Fitting a minibinder to Drosophila trypsin

The chosen site on Drosophila trypsin mixes charged side chains, exposed backbone and greasy patches. A binder that covers a polar group must make up for the water it displaces, while fitting the nonpolar surface alongside. Here a 70-residue helical minibinder faces that problem, with a script choosing its substitutions. All structures and outcomes are computed, and no measurement of affinity backs them.

Target sequence: MRLYIWLCLLLFNWTSVVLSKVYKFQINTKTVPNKRQWTRSTHDDLGGWLVRIVNGNGHFACCGAYISPLLVVTSANCIEPYRNNLADASAEGIAMLDGEDNFSFIETVYIPDQFKVTKNLMDIAVIRLRRPIKGKMTEFIKLCEQEINDSMMMTSFGWGYSSFSIQDPSLDPRNSTVPVQNIDMCKQKFAKYRRVTISKSVFCVTHPTDRRQCLYDPGCPLVWNNQLCGIVSIDSTCVDPSKPGVYTNINQVRQFIDKIDEEVRASAG

Starting binder: MARKLTDEEIDEMEEELERVRRESSSDPKGGEFFPDLRFLYKAILLADDDSYYQIYQAFRRLVEEYDRWR

Co-folded model of the target and the binder:
Amino acid sequence: MRLYIWLCLLLFNWTSVVLSKVYKFQINTKTVPNKRQWTRSTHDDLGGWLVRIVNGNGHFACCGAYISPLLVVTSANCIEPYRNNLADASAEGIAMLDGEDNFSFIETVYIPDQFKVTKNLMDIAVIRLRRPIKGKMTEFIKLCEQEINDSMMMTSFGWGYSSFSIQDPSLDPRNSTVPVQNIDMCKQKFAKYRRVTISKSVFCVTHPTDRRQCLYDPGCPLVWNNQLCGIVSIDSTCVDPSKPGVYTNINQVRQFIDKIDEEVRASAG
Amino acid sequence: MARKLTDEEIDEMEEELERVRRESSSDPKGGEFFPDLRFLYKAILLADDDSYYQIYQAFRRLVEEYDRWR
């Protein structure tokens, strides 16, 4: 029933071809591998810090980036529904780079007080894992040290879960190169949409010319010079090339991340 | 017939979304009501004019389903 509600709403002008795509999307999102079906990645150009969070139903919940032994950063918009159900919700942290031992359960989610689910302000969360993720190729990503500017070319990562009307999510993660877009242009492109604000806590990238290269999975990293510079904040723009990608600016939320990192190190003893 | 949503209709959606978030945060029944409602809310904020009303109707039906399920 919920799938068909989405079909009616998003597909008013589209035919049975579009309906089959939405049905296929629902199947693919539910077939995210469980622990025993985790895909081994053989792509050397994929970072060992890429994390896929799967909810208790085995569906993709969030993407994230592994920044220290117990900490993953992701989108507050994405993870917030699980914040108070962690002990009961069976949300699992899964590193998808090797074997079935490459996961950890979520212990705690930290979200800034300024965040509200209806705003794109301070869209960041820090996840504390119960234990470090084990894996031969597992690694941490450093936080961005560079101010974001519109001469930068970023690398986006993801599976394509947010692109339900374009193509199926891939089994293995992919990457794509996207240029940073001038913030004033980005504000102009979003100006006609009520309740959508391009704040200082975000920055934008130019949408890929080929929509199939769009990787705006919620919480997925945007990387420059092997440093985490962004986290997907607006995950619903892949279908429209005229809409930029919108990422939380890691530099603008760095103090929050560092505070949690310090607190977790102190409590871990 | 597609029409643009009023600010009052969007305020109502935001209120319902927040209500479902609060209620489902303490409900172990698990489900995708809040993530689905949030997706529909985000979709309506960025939708073309022709799809606004259908997205709103889908959102309202999902809230009704949540209330019956809960």

1. What happens when the binder takes D11S, Y41L, I55L and L62N? Predicted affinity falls, so the starting design stays. Its Asp11, in helix 1, forms a salt bridge with target Arg195, and its Tyr41, in helix 2, rests against target Thr118. Serine cannot supply that charge, but the mutant has no reliable pose, leaving the cause open.

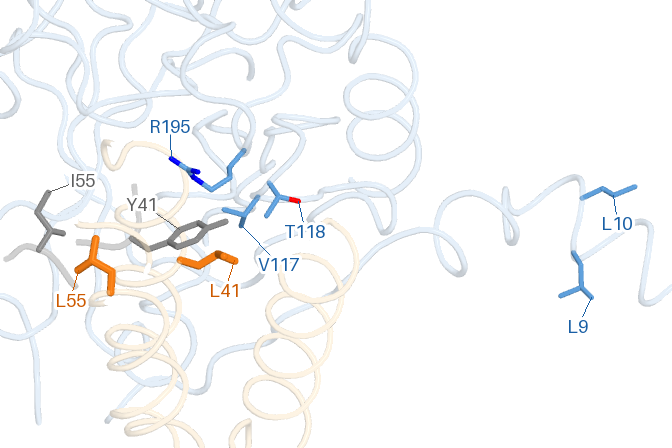
Y41L and I55L near target Leu9, Leu10, Thr118 and Arg195, with old side chains gray, new ones orange and target residues blue. In every panel, a dashed line is a polar contact in that particular model; the description keeps to bonds found in a majority of the models.

2. How do S25F, Y41V, L46P and L62I fare together? Predicted binding is weaker. Binder Leu46, in helix 2, normally nestles among target Phe190, Tyr193, Val196 and Lys243. Proline could distort the helix there, though the model cannot place this mutant with confidence and any of the four might contribute.

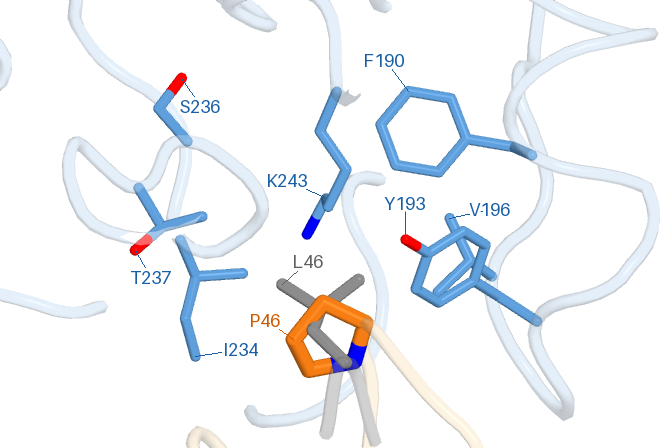
L46P beside target Phe190, Tyr193, Val196 and Lys243.

3. What does G31N do alone? Predicted affinity is about the same, and the substitution is not kept. Binder Gly31, in helix 2, has no lasting contact to lose, and the mutant's pose is too uncertain to show whether asparagine finds a partner.

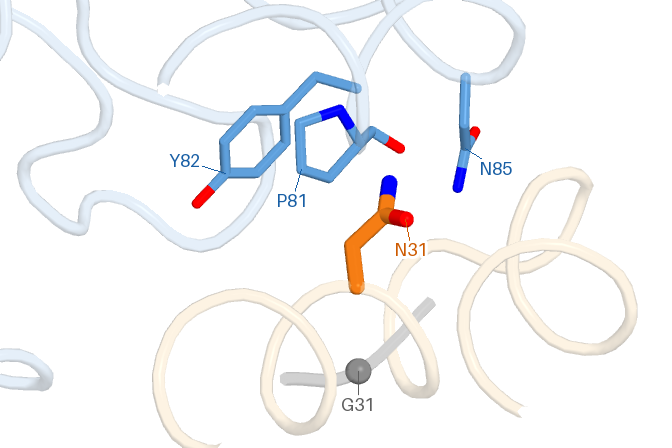
G31N near target Pro81, Tyr82 and Asn85.

4. What comes of F39Y, L40Y, L46T and Q54W? The mutant is less likely to bind, by the model. Binder Phe39 originally touches target Phe164, while Leu40 and Gln54 lack steady partners. A smaller, more polar threonine may suit Leu46's hydrophobic patch poorly, but no dependable pose confirms this.

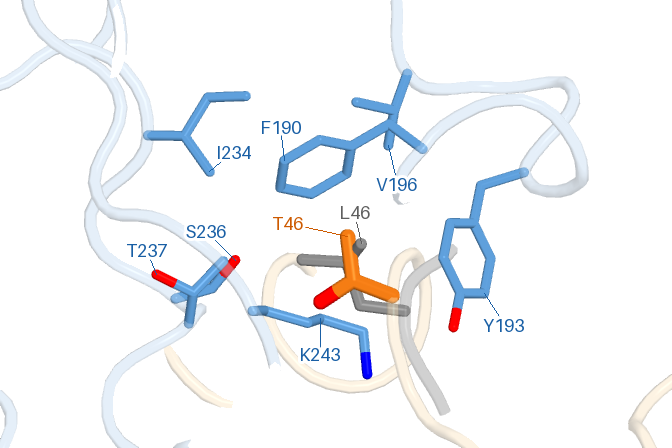
L46T among target Phe190, Tyr193, Val196 and Ile234.

5. How does the model treat F33M, R38Q, Q54L and I55V? Predicted binding is essentially unchanged, and none is retained. Only binder Arg38, in helix 2, starts with a steady contact, hydrogen bonding to the backbone of target Asn77. Glutamine can also donate hydrogen bonds, but its placement is unresolved.

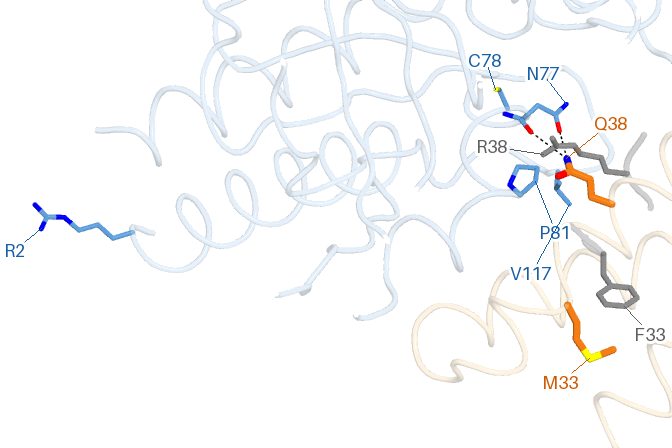
R38Q and F33M near target Arg2, Asn77 and Pro81.

6. What is the effect of E14D? Predicted affinity falls. Binder Glu14 reaches from helix 1 to pair with target Arg195. Aspartate keeps the charge but is one carbon shorter, so reach probably matters, although the new geometry is uncertain.

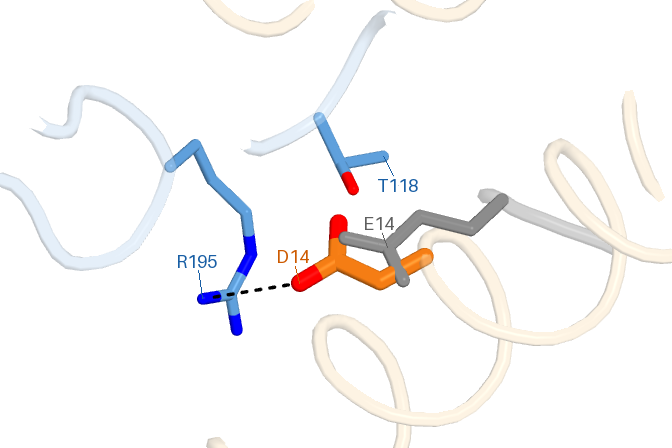
E14D beside target Thr118 and Arg195.

7. What about L45Q? It is computed to be unfavorable. Binder Leu45, in helix 2, lies against target Arg195 and Val196. No trustworthy pose emerges, but a polar amide plausibly makes a poor cover for valine and the hydrocarbon stem of arginine.

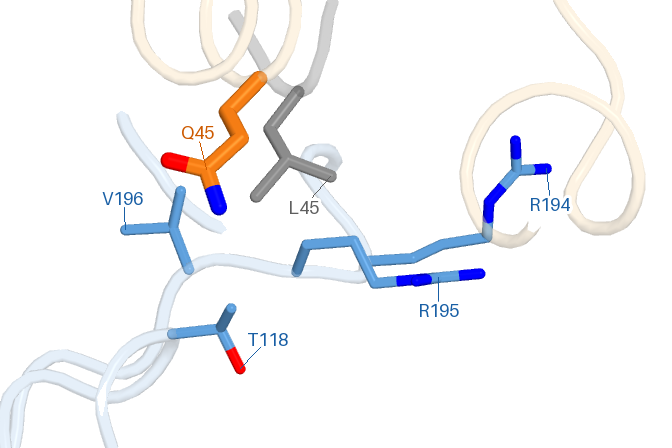
L45Q beside target Arg195 and Val196.

8. Where do D7A, I10L, S25F and L45M lead? Predicted binding weakens. Binder Asp7, in helix 1, pairs with target Arg194 and Arg195, and binder Ile10 and Leu45 also touch Arg195. Losing the acid is a reasonable suspect, though neither this combination nor its doubtful pose isolates it.

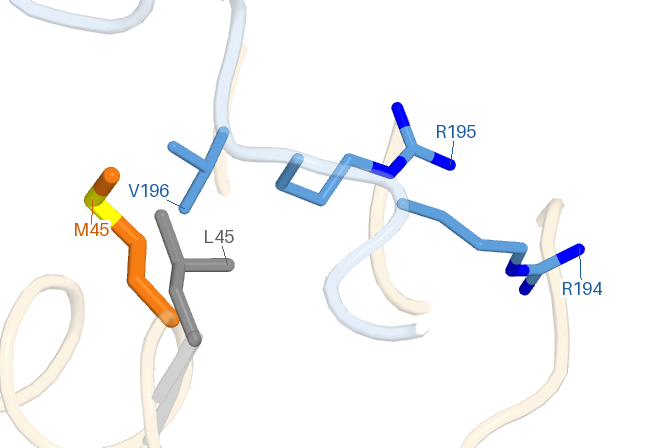
L45M near target Arg194, Arg195 and Val196.

9. What follows from S25N, D36G, D49P and E65A? The mutant is less likely to bind, by the model, and has no settled pose. Binder Ser25 only grazes target Asn84 and Asn85, and the other three lack steady partners, so the contacts do not explain the result.

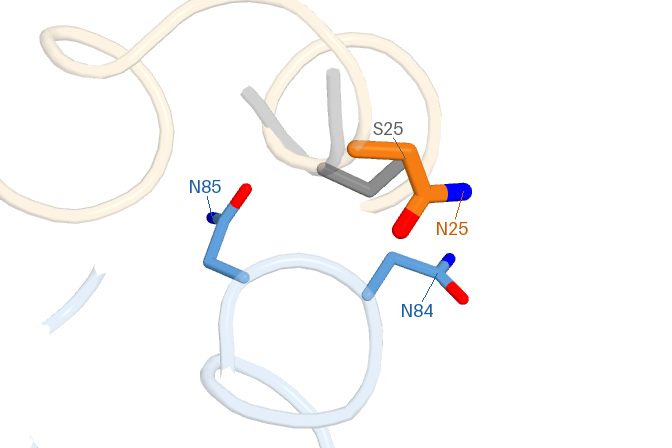
S25N near target Asn84 and Asn85, with the mutant laid onto the earlier design's pose.

10. How does L46A fare alone? Predicted affinity drops. Alanine suits a helix but offers only a methyl group to the patch around target Phe190, Tyr193 and Val196. The pose is unreliable, yet a need for hydrophobic bulk would also fit the proline and threonine mutants.

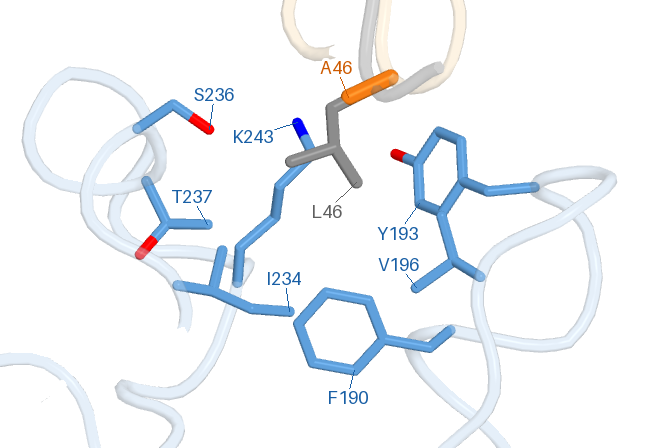
L46A near target Phe190, Tyr193 and Val196, with the mutant laid onto the earlier design's pose.

11. What do K4W, F34Y, P35M and D36G bring? The modelled interface improves, making this the best design so far. In helix 2, binder Phe34 touches target Pro81 and Val117; its replacement, Tyr34, hydrogen bonds to target Glu80 and lies against Pro81 and Arg83. Binder Met35 meets target Pro81 and Tyr82, where proline had no steady contact. As the pose shifts, binder Arg38 gains a salt bridge to target Glu80, while binder Leu45 slips off target Val196. Binder Trp4 and Gly36 have no regular partners. A better fit around target Glu80 and Pro81 probably helps, but all four substitutions go forward with the credit undivided.

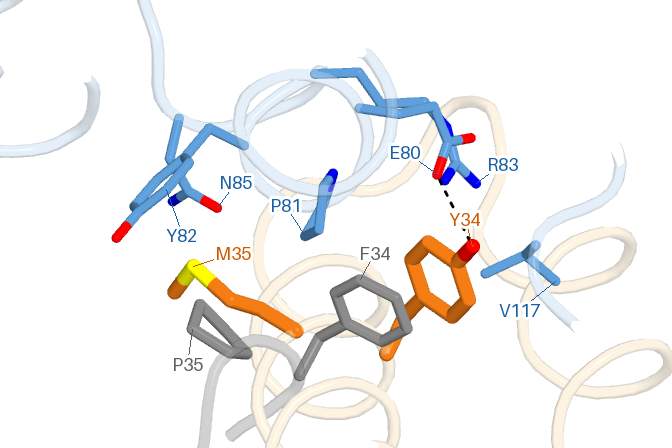
F34Y and P35M beside target Glu80, Pro81, Tyr82 and Arg83.

12. What happens on adding L5E, D11E, S24E and Y41L? The modelled interface deteriorates. Binder Glu5, in a loop, trades a backbone hydrogen bond to target Arg194 for salt bridges with Arg194 and Arg195. But the pose moves, and binder positions 7, 11 and 14 all lose their pairing with target Arg195. Binder Glu24 switches from target Arg83 to Asn84, and binder Leu41 still touches target Thr118. Acid placement seems to matter more than total charge.

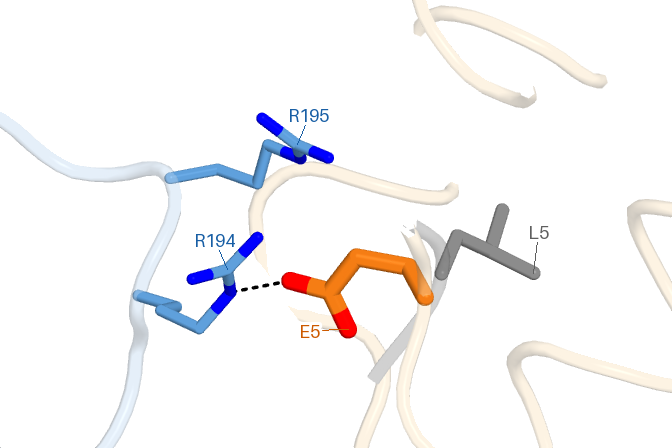
L5E near target Arg194 and Arg195, with the old binder laid onto the new pose.

13. How do W4R, D7Q, E15R and S25N turn out? Predicted affinity falls sharply, and no convincing pose remains. Glutamine cannot reproduce binder Asp7's salt bridges, and the added arginines may repel target Arg194 and Arg195. Binder Ser25, whose backbone bonds to target Asn84, changes too, so the cause is unassigned.

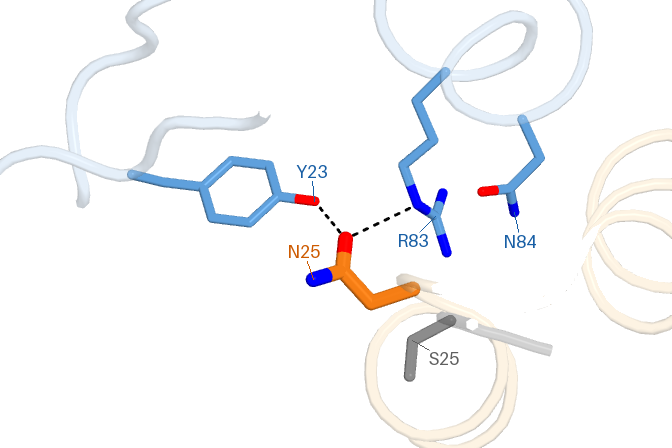
S25N near target Tyr23, Arg83 and Asn84.

14. What does G31N do in the present background? Predicted affinity rises, and this becomes the best design so far. Binder Gly31 merely brushes the target loop, whereas Asn31 hydrogen bonds to target Arg83 and the backbone of Pro81. An amide can both accept and donate, which suits these partners. The same substitution made little difference in mutant 3, suggesting that it depends on the changes from mutant 11.

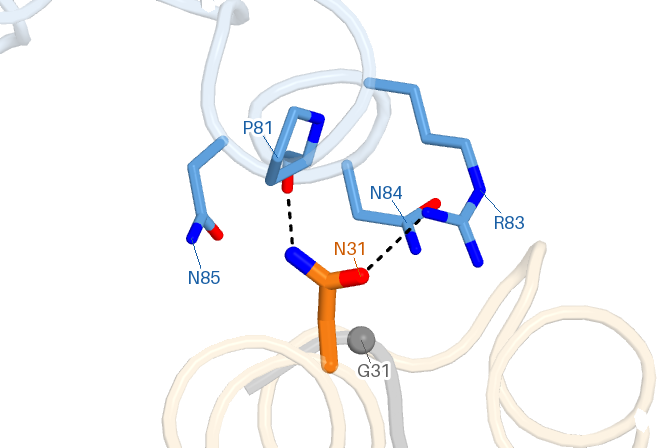
G31N beside target Pro81, Arg83, Asn84 and Asn85.

15. What results from I10L, S26T, G30A and L45I? Predicted binding is stronger, and all four enter the best design so far. Binder Leu45 had only a glancing contact; Ile45 sits against target Arg195 and Val196 in a shifted pose. Binder Leu10 keeps isoleucine's contact with target Arg195, and binder Glu14 now leans on that arginine too. Binder Thr26 skims target Leu86 instead of Asn84, while binder Ala30 has no steady partner. Snugger packing may explain the gain, though no substitution is isolated.

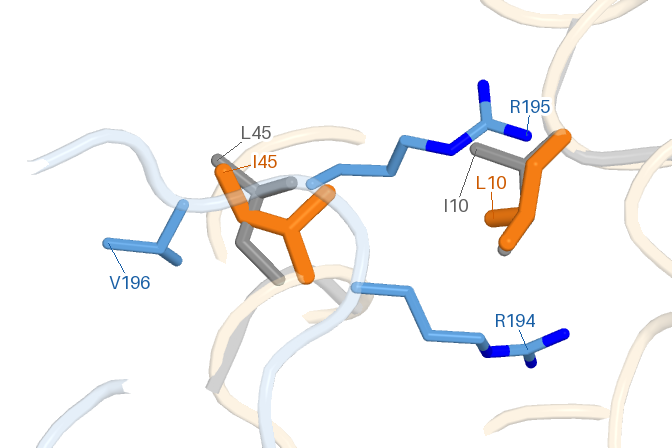
L45I and I10L near target Arg194, Arg195 and Val196, with the old binder laid onto the new pose.

16. What about F33D? It is computed to be unfavorable. Binder Phe33, in helix 2, rests on target Tyr4, while aspartate finds no lasting partner. The pose shifts, separating binder Pro28 and Asn31 from target Leu86, and binder Arg38 from target Glu80. Nonpolar contact here may steady the neighboring interface; methionine, in mutant 5, came with no net predicted cost.

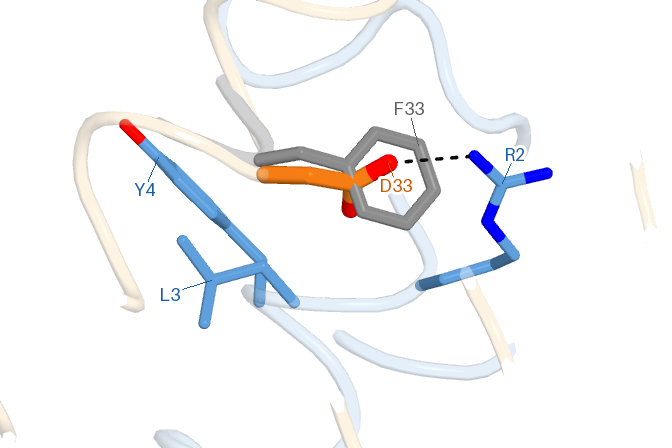
F33D near target Arg2, Leu3 and Tyr4.

17. How do L10F, D11I, S24G and N31D combine? Predicted binding is much weaker. Binder Asp31 gains a salt bridge to target Arg83 but loses the bond to Pro81's backbone, to which a carboxylate cannot donate. Binder Gly24 gives up target Arg83 for a backbone bond to Asn84. Binder Phe10 touches target Arg194 and Arg195, but the pose moves and binder positions 7 and 11 lose their salt bridges to Arg195. These losses together probably outweigh the gains.

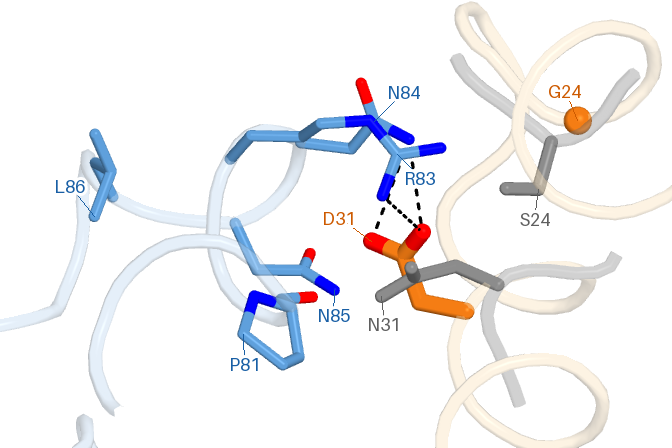
N31D and S24G near target Pro81, Arg83, Asn84 and Leu86.

18. What does S25N do by itself? The modelled interface deteriorates. At the end of helix 1, binder Ser25 bonds through its backbone to target Asn84; Asn25 bonds to target Arg83 instead. The binder shifts, and its Pro28 and Asn31 leave target Leu86. A larger side chain may disturb this fit, consistent with the earlier mutants carrying asparagine or phenylalanine here.

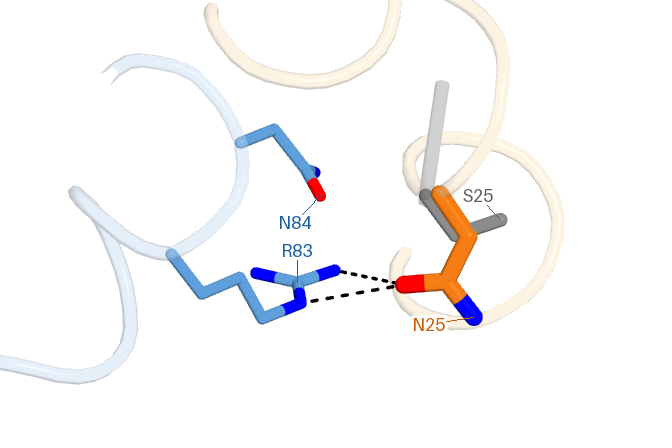
S25N near target Arg83 and Asn84, with the old binder laid onto the new pose.

The best design overall is mutant 15, which carries K4W, I10L, S26T, G30A, G31N, F34Y, P35M, D36G and L45I. Its predicted binding is far stronger than the starting design's, and its interface is modelled with confidence.

Final binder: MARWLTDEELDEMEEELERVRRESSTDPKANEFYMGLRFLYKAIILADDDSYYQIYQAFRRLVEEYDRWR

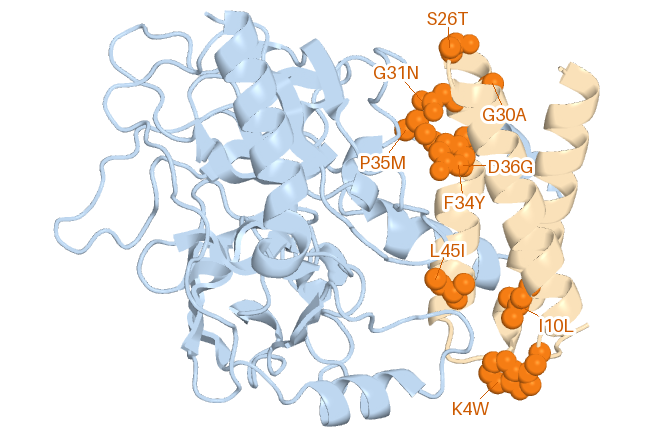
The final complex, with the target pale blue, the binder pale orange and side chains that differ from the start as orange spheres.

So what does this target want from a binder? The predictions favor acids aimed at target Arg195: binder Asp7, Asp11 and the longer Glu14. Beside them, they favor nonpolar side chains, with binder Leu10 on target Arg195, Ile45 on Arg195 and Val196, and Leu46 against Phe190, Tyr193 and Val196.

Around target residues 80 to 86, the favored arrangement has binder Tyr34, Arg21 and Arg38 engaging Glu80, binder Met35 covering Pro81, an amide at binder position 31 and a small serine at 25. Binder Phe33 adds a nonpolar contact with target Tyr4. Support for positions 10, 34 and 35, and for isoleucine at 45, comes only from combined substitutions.

The predictions argue against shortening binder Glu14 or Leu46, putting glutamine at 45, aspartate at 33 or asparagine at 25, and accepting new salt bridges that displace the existing network around target Arg195.